# Shaping a nanobody against a Pseudomonas DUF3077 protein

An arginine projects from a helix of the target, a DUF3077 domain-containing protein from Pseudomonas, with glutamates to one side and nonpolar residues to the other. Its charged tip can donate hydrogen bonds, while its long stem offers a surface for other side chains to rest against.

Target sequence: MNNHDKAVHMIETEIATIPTTQFPVMAGSVCRMAVFLAHRLDAIVSTERDEYLKRIRALEMTRYVELLKGEAA

Starting nanobody sequence: EVQLVESGGGLVQPGRSLTLSCAASGFTFRVWVMGWYRQAPGKQRELVAAISYAGTKYADSVKGRFTISRDNAKNSIYLQMNSLRPEDTALYYCARLLALGVPIGADYWGQGTQVTVSS

Predicted complex (target, then binder):
Amino acid sequence: MNNHDKAVHMIETEIATIPTTQFPVMAGSVCRMAVFLAHRLDAIVSTERDEYLKRIRALEMTRYVELLKGEAA
Amino acid sequence: EVQLVESGGGLVQPGRSLTLSCAASGFTFRVWVMGWYRQAPGKQRELVAAISYAGTKYADSVKGRFTISRDNAKNSIYLQMNSLRPEDTALYYCARLLALGVPIGADYWGQGTQVTVSS
Repeated sequence: MNNHDKAVHMIETEIATIPTTQFPVMAGSVCRMAVFLAHRLDAIVSTERDEYLKRIRALEMTRYVELLKGEAA
Repeated sequence: EVQLVESGGGLVQPGRSLTLSCAASGFTFRVWVMGWYRQAPGKQRELVAAISYAGTKYADSVKGRFTISRDNAKNSIYLQMNSLRPEDTALYYCARLLALGVPIGADYWGQGTQVTVSS
């Protein structure tokens, strides 16, 4: 498996933790660090980086709001 | 603008097979999770299958019968449906998802393609 495939697999694995985490801001930061590192190592290109960041932001915000609404339950 | 266009639906007899296709445009296809949802009359829309770089996920009711696949060069996903049953009758939607297995994770989907399984 080449470096691009390894990087994308690891990023997807970390992104998959966001929907169920109790700590969405921390999980989002871990995901963003993985994406920026992959880009700095040339394992992904800038258009891929930007799309991953879009996905991470949306997931983090959604989970954060979900926890605010569902905290009492 | 994100566009998802489904095709391949139809009327088939129980036990037969169909292949659904979805052509996507307006985004960096290979970065996103893609999937299929379905909605039967009087029921809520449910996830059928999803595919990402890291793997695939299937609803329990379709495991072993349906296979999702993607072709990044054609910006397309496919759903191979084997051993079709009357309860698979539904409007099938192609969707773009934020992550694998997130029930509320689809942010775009198409108009749908009807699959009807009847004798």

Every structure and every verdict on binding here comes from computation, not experiment. Residues are numbered sequentially along each chain, without an antibody numbering scheme. Each candidate is compared with its parent, the best design up to that point.

At the start, that arginine, Arg55, forms backbone hydrogen bonds with the binder's Val31 and Leu98 and lies against its Trp32. Of the binder's three loops, CDR1 meets target Glu48 and Glu51, CDR2 meets Val8 and Glu12, and CDR3 reaches Pro19, Ala58 and Leu59.

## CDR1 and CDR2 on the helices

What does Arg30Gln/Val31Thr do in CDR1? The modelled interface deteriorates. In the parent, Arg30 forms a salt bridge with target Glu48, and Val31 nestles among target Glu48, Glu51 and Tyr52. The candidate cannot be placed reliably, so its contacts are unknown. Removing the charge or making a nonpolar contact polar could each be responsible.

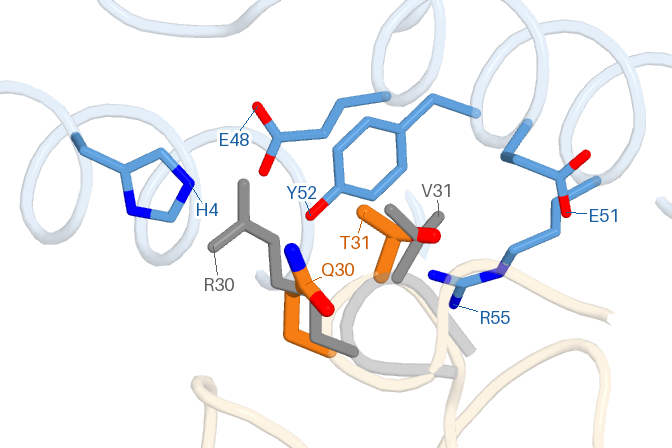
Arg30Gln/Val31Thr, with old side chains in gray, new ones in orange and target residues, including Glu48, Glu51 and Tyr52, in blue. Each close-up shows one of several predicted models, with close polar atoms joined by dashes; the text counts only contacts that most of the models share.

How does Tyr53His/Ala54Phe fare in CDR2? It is predicted to improve binding and becomes the parent. Binder His53 touches target Val8, as the tyrosine does, while Phe54 keeps alanine's contact with target Glu12 and adds His9. The larger ring plausibly covers more of the helix, though the two edits cannot be credited separately.

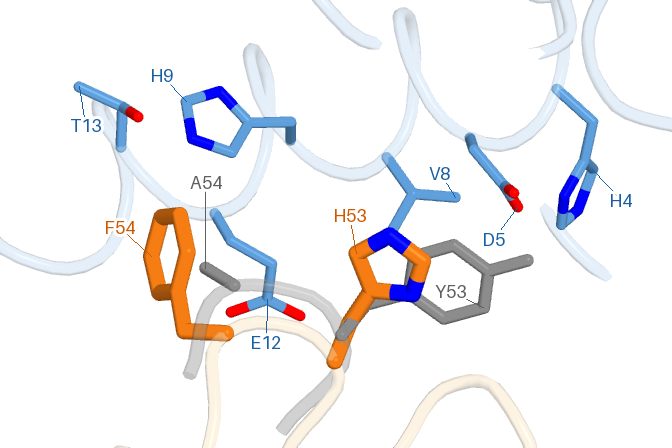
Tyr53His/Ala54Phe beside target Val8, His9 and Glu12.

What follows from Val31Ile/Trp32Tyr in CDR1? The pair is predicted to impair binding. Binder Ile31 keeps the backbone hydrogen bond to target Arg55 but loses Glu51. Binder Tyr32 still hydrogen-bonds to target Glu51 and now lies against it, but gives up Lys54. Although neighbouring binder residues gain hydrogen bonds, the original shapes seem to fit this helix better.

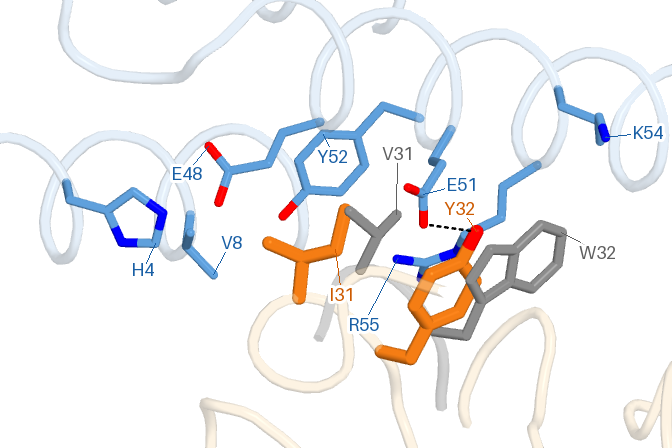
Val31Ile/Trp32Tyr with target Glu48, Glu51, Tyr52, Lys54 and Arg55.

## CDR3 and the neighbouring loops

What happens with Phe27Lys/Ala99Ile, spanning CDR1 and CDR3? The modelled interface deteriorates sharply. Binder Ile99 reaches beyond target Leu59 to Ile15, Ala16 and Pro19, while Lys27 loses phenylalanine's faint contact with target Glu51. CDR1 contacts also shift, and Thr28 loses its backbone hydrogen bond to that glutamate. Either edit might disturb the loops' seating, so a wider reach need not mean a better fit.

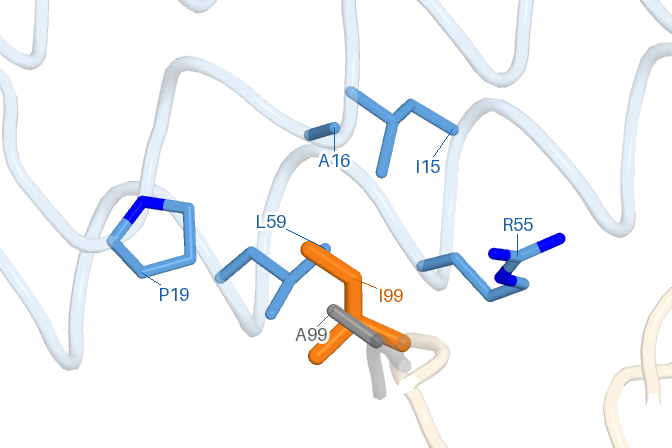
Ala99Ile among target Ile15, Ala16, Pro19 and Leu59.

And Val102Trp, alone in CDR3? The modelled interface improves, and the edit is carried forward. Where valine only grazes target Pro19, tryptophan spreads across Pro19, Leu59, Thr62 and Arg63, its broad ring apparently bridging a loop and a helix. Binder Ile104 also gains contact with target Glu66, and binder Arg96 forms a salt bridge with target Glu51, although some CDR1 contacts lapse.

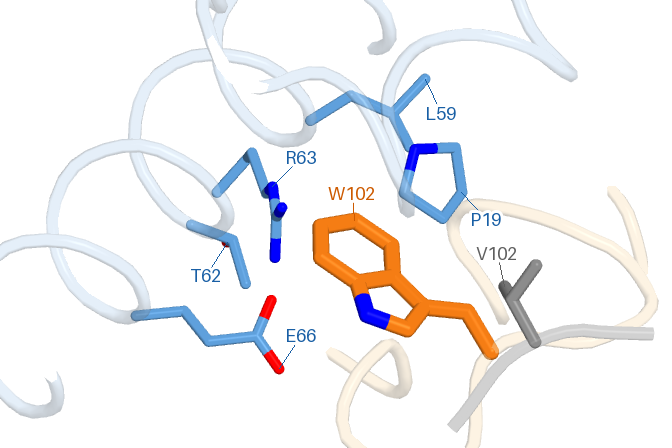
Val102Trp with target Pro19, Leu59, Thr62 and Arg63.

Where does Val31Lys/Phe54Val lead? It is predicted to impair binding severely, and no dependable bound arrangement emerges. The parent's Val31 sits against target Glu48, Glu51 and Tyr52, and its Phe54 covers target Val8, His9 and Glu12. Lysine may be too long for its niche despite the nearby acids, and valine may be too small to replace the ring.

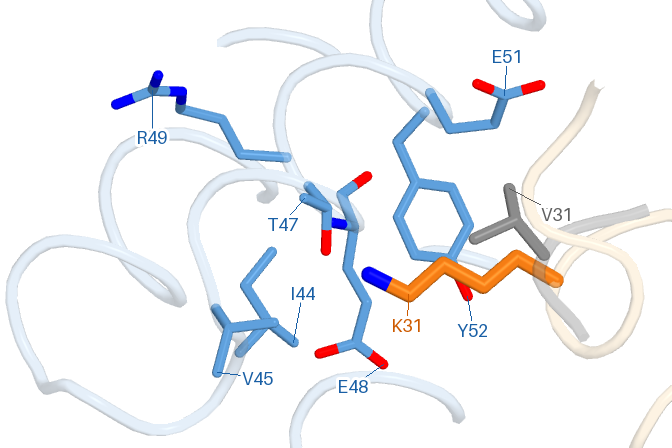
Val31Lys, laid onto the parent's pose, near target Glu48, Glu51 and Tyr52.

How does Trp102Asp compare with the parent? The modelled interface deteriorates. Aspartate retains only target Pro19, letting go of Leu59, Thr62 and Arg63. The binder's Arg96 salt bridge and its Ile104 contact with target Glu66 also disappear. A short, charged side chain seems ill suited to this patch, and it forms no salt bridge with target Arg63.

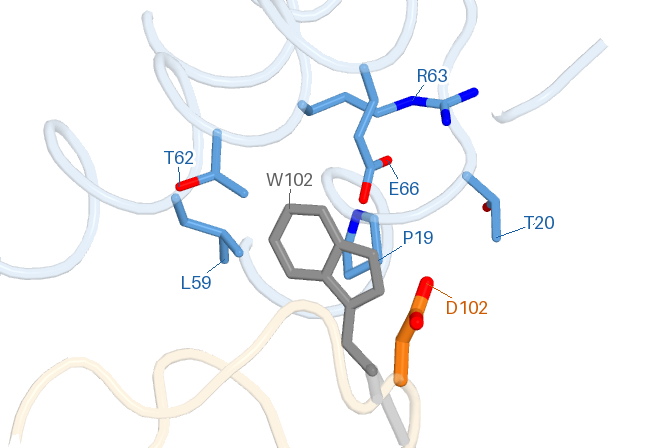
Trp102Asp beside target Pro19, Leu59, Thr62 and Arg63.

What about a nonpolar replacement, Trp102Ile? This too is predicted to impair binding. Isoleucine reaches only target Pro19, and binder Ile104 again parts from target Glu66. Hydrophobicity alone appears insufficient without the span to reach the helix.

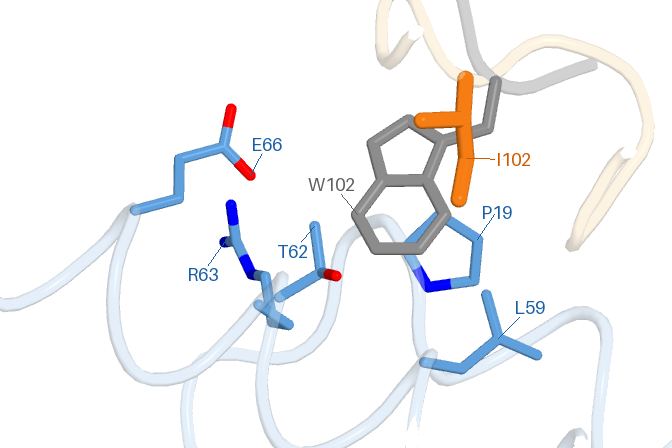
Trp102Ile with target Pro19, Leu59, Arg63 and Glu66.

What comes of Phe27Ser/Phe54Leu, in CDR1 and CDR2? The modelled interface worsens. Binder Leu54 keeps target His9 and Glu12 but trades Val8 for Thr13, and binder Ser27 brushes target Thr47 instead of Glu51. The binder's Val31 also loses its backbone hydrogen bond to target Arg55, suggesting that a shift in CDR1 may share the blame.

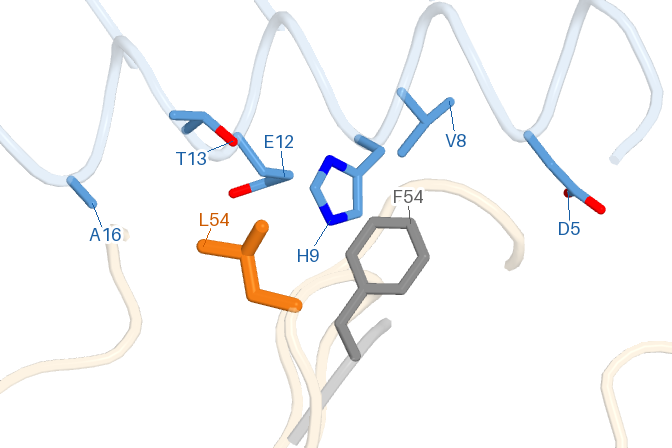
Phe54Leu near target Val8, His9, Glu12 and Thr13.

What is the effect of Ala99Gly in CDR3? The modelled interface deteriorates greatly. Alanine only skims target Pro19, Arg55 and Leu59, and glycine only Arg55, so direct contacts hardly explain the size of the drop. Elsewhere, binder Arg96, Trp102 and Ile104 lose their links to target Glu51, Arg63 and Glu66, respectively. Glycine's flexibility may loosen the whole loop.

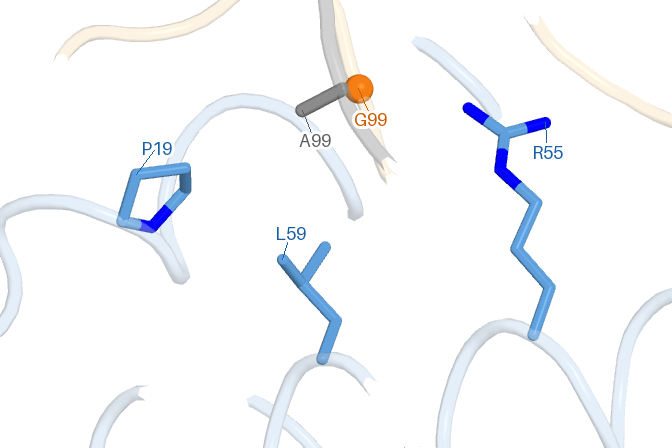
Ala99Gly beside target Pro19, Arg55 and Leu59.

How does a different aromatic ring, Trp102Tyr, perform? It is predicted to impair binding. Tyrosine makes no lasting contact with the patch that tryptophan covers, although binder Ala99 settles against target Leu59. The size and shape of tryptophan's fused rings probably matter more than aromatic character alone.

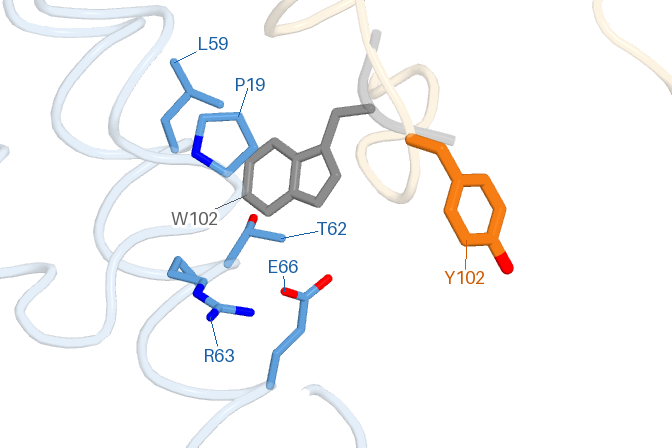
Trp102Tyr with target Pro19, Leu59, Thr62 and Arg63.

What does adding positive charge through Trp102Lys/Ile104Lys do? The modelled interface deteriorates. Binder Lys102 forms a salt bridge with target Glu66 but abandons the tryptophan's patch, and Lys104 loses isoleucine's contacts with target Thr62 and Glu66. The new charge pair apparently cannot repay the lost packing.

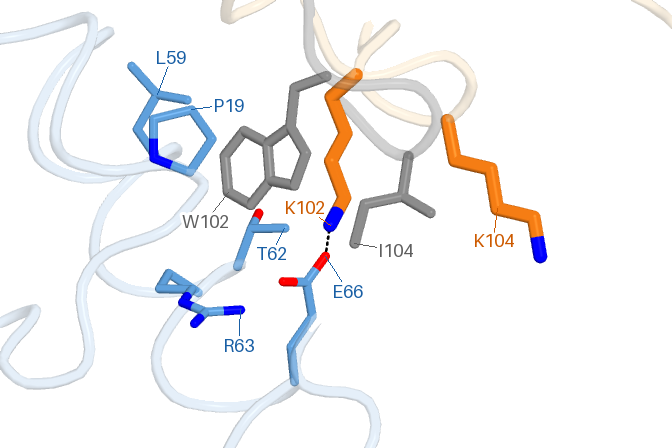
Trp102Lys/Ile104Lys near target Pro19, Thr62, Arg63 and Glu66.

How does Phe54Leu/Trp102Thr turn out? Together the edits are predicted to impair binding. Binder Leu54 holds only target Glu12, binder Thr102 holds only target Pro19, and the binder's Arg96 salt bridge is lost. Both smaller side chains cover less of the target, a likely cause, though their shares are unknown.

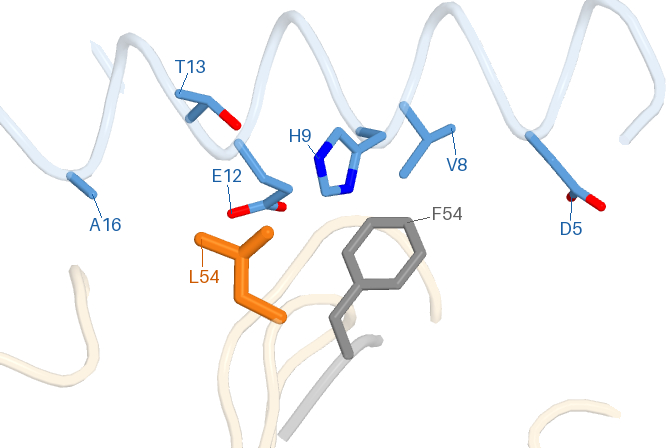
Phe54Leu with target Val8, His9 and Glu12.

## The target's N-terminal helix and the surface around Arg55

What results from Arg30His/His53Tyr, across CDR1 and CDR2? The modelled interface improves, making this candidate the parent. Binder His30 stays against target Glu48, with a hydrogen bond replacing the salt bridge. Binder Tyr53, the starting residue again, now extends beyond target Val8 to His4 and Asp5 and hydrogen-bonds to Asp5. At the start it meets only Val8, so its contribution may depend on its neighbours, and neither edit is tested alone.

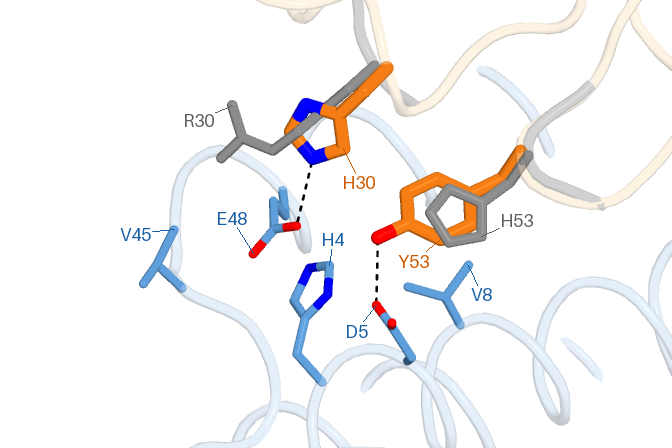
Arg30His/His53Tyr beside target His4, Asp5, Val8 and Glu48.

What does Leu98Pro do in CDR3? Predicted binding is essentially unchanged, and the parent keeps leucine. Proline preserves the backbone hydrogen bond to target Arg55 and the contact with Leu59, but loses Ala58. Among other shifts, binder Tyr53 moves its hydrogen bond from target Asp5 to His9. Gains and losses seem to balance.

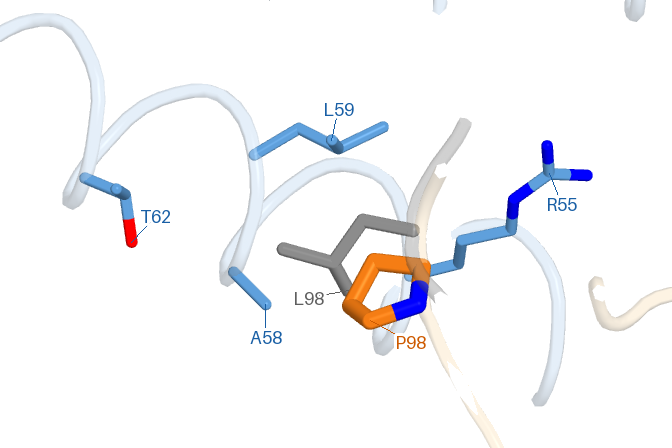
Leu98Pro with target Arg55, Ala58 and Leu59.

How does Phe54Thr/Ile104Leu fare? It is predicted to impair binding. In this parent, Phe54 rests against target Met1, Val8 and His9, whereas threonine meets only Glu12. Binder Leu104 touches target Glu66 just as isoleucine does, which points toward the missing ring as the cause without proving it.

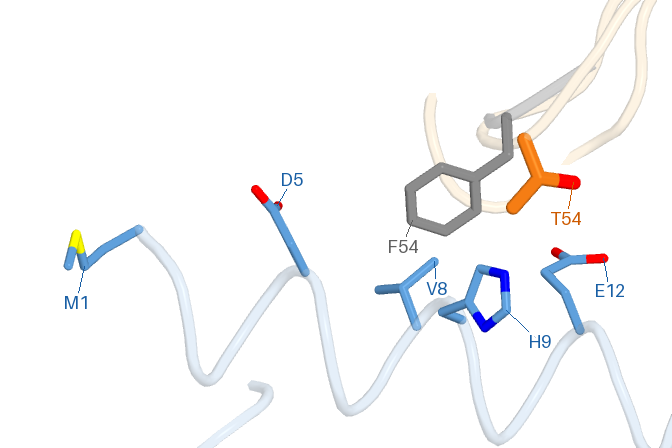
Phe54Thr near target Met1, Val8, His9 and Glu12.

## The whole interface

The best design overall is the Arg30His/His53Tyr candidate, which differs from the start by Arg30His/Ala54Phe/Val102Trp. Its interface is modelled with confidence, and it is predicted to bind far better than the start.

Its sequence: EVQLVESGGGLVQPGRSLTLSCAASGFTFHVWVMGWYRQAPGKQRELVAAISYFGTKYADSVKGRFTISRDNAKNSIYLQMNSLRPEDTALYYCARLLALGWPIGADYWGQGTQVTVSS

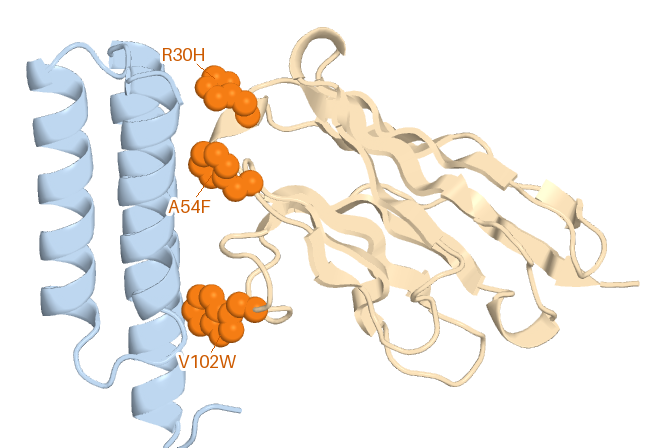
The whole final complex, with the target in pale blue, the binder in pale orange and side chains that differ from the start as orange spheres.

So what does this target want from a binder? The predictions favor a central grip on the target helix bearing Glu48, Glu51 and Arg55. The binder supplies it through Thr28, a hydrogen-bonding His30, a compact Val31, a broad Trp32 and the backbone at position 98, where leucine and proline serve about equally.

On either side, they favor large rings. The clearest case is binder Trp102, which spans target Pro19, Leu59, Thr62 and Arg63 and outperforms valine, isoleucine, aspartate and tyrosine, with the binder's nonpolar Ile104 alongside on target Glu66. Binder Tyr53 and Phe54 cover the target's N-terminal end, though their support comes only from paired edits.

The predictions argue against glycine at binder position 99 and smaller side chains at 102. Paired edits also caution against shrinking Phe54 or Trp32, replacing Phe27 or Val31, enlarging Ala99, and trading broad CDR3 packing for a salt bridge.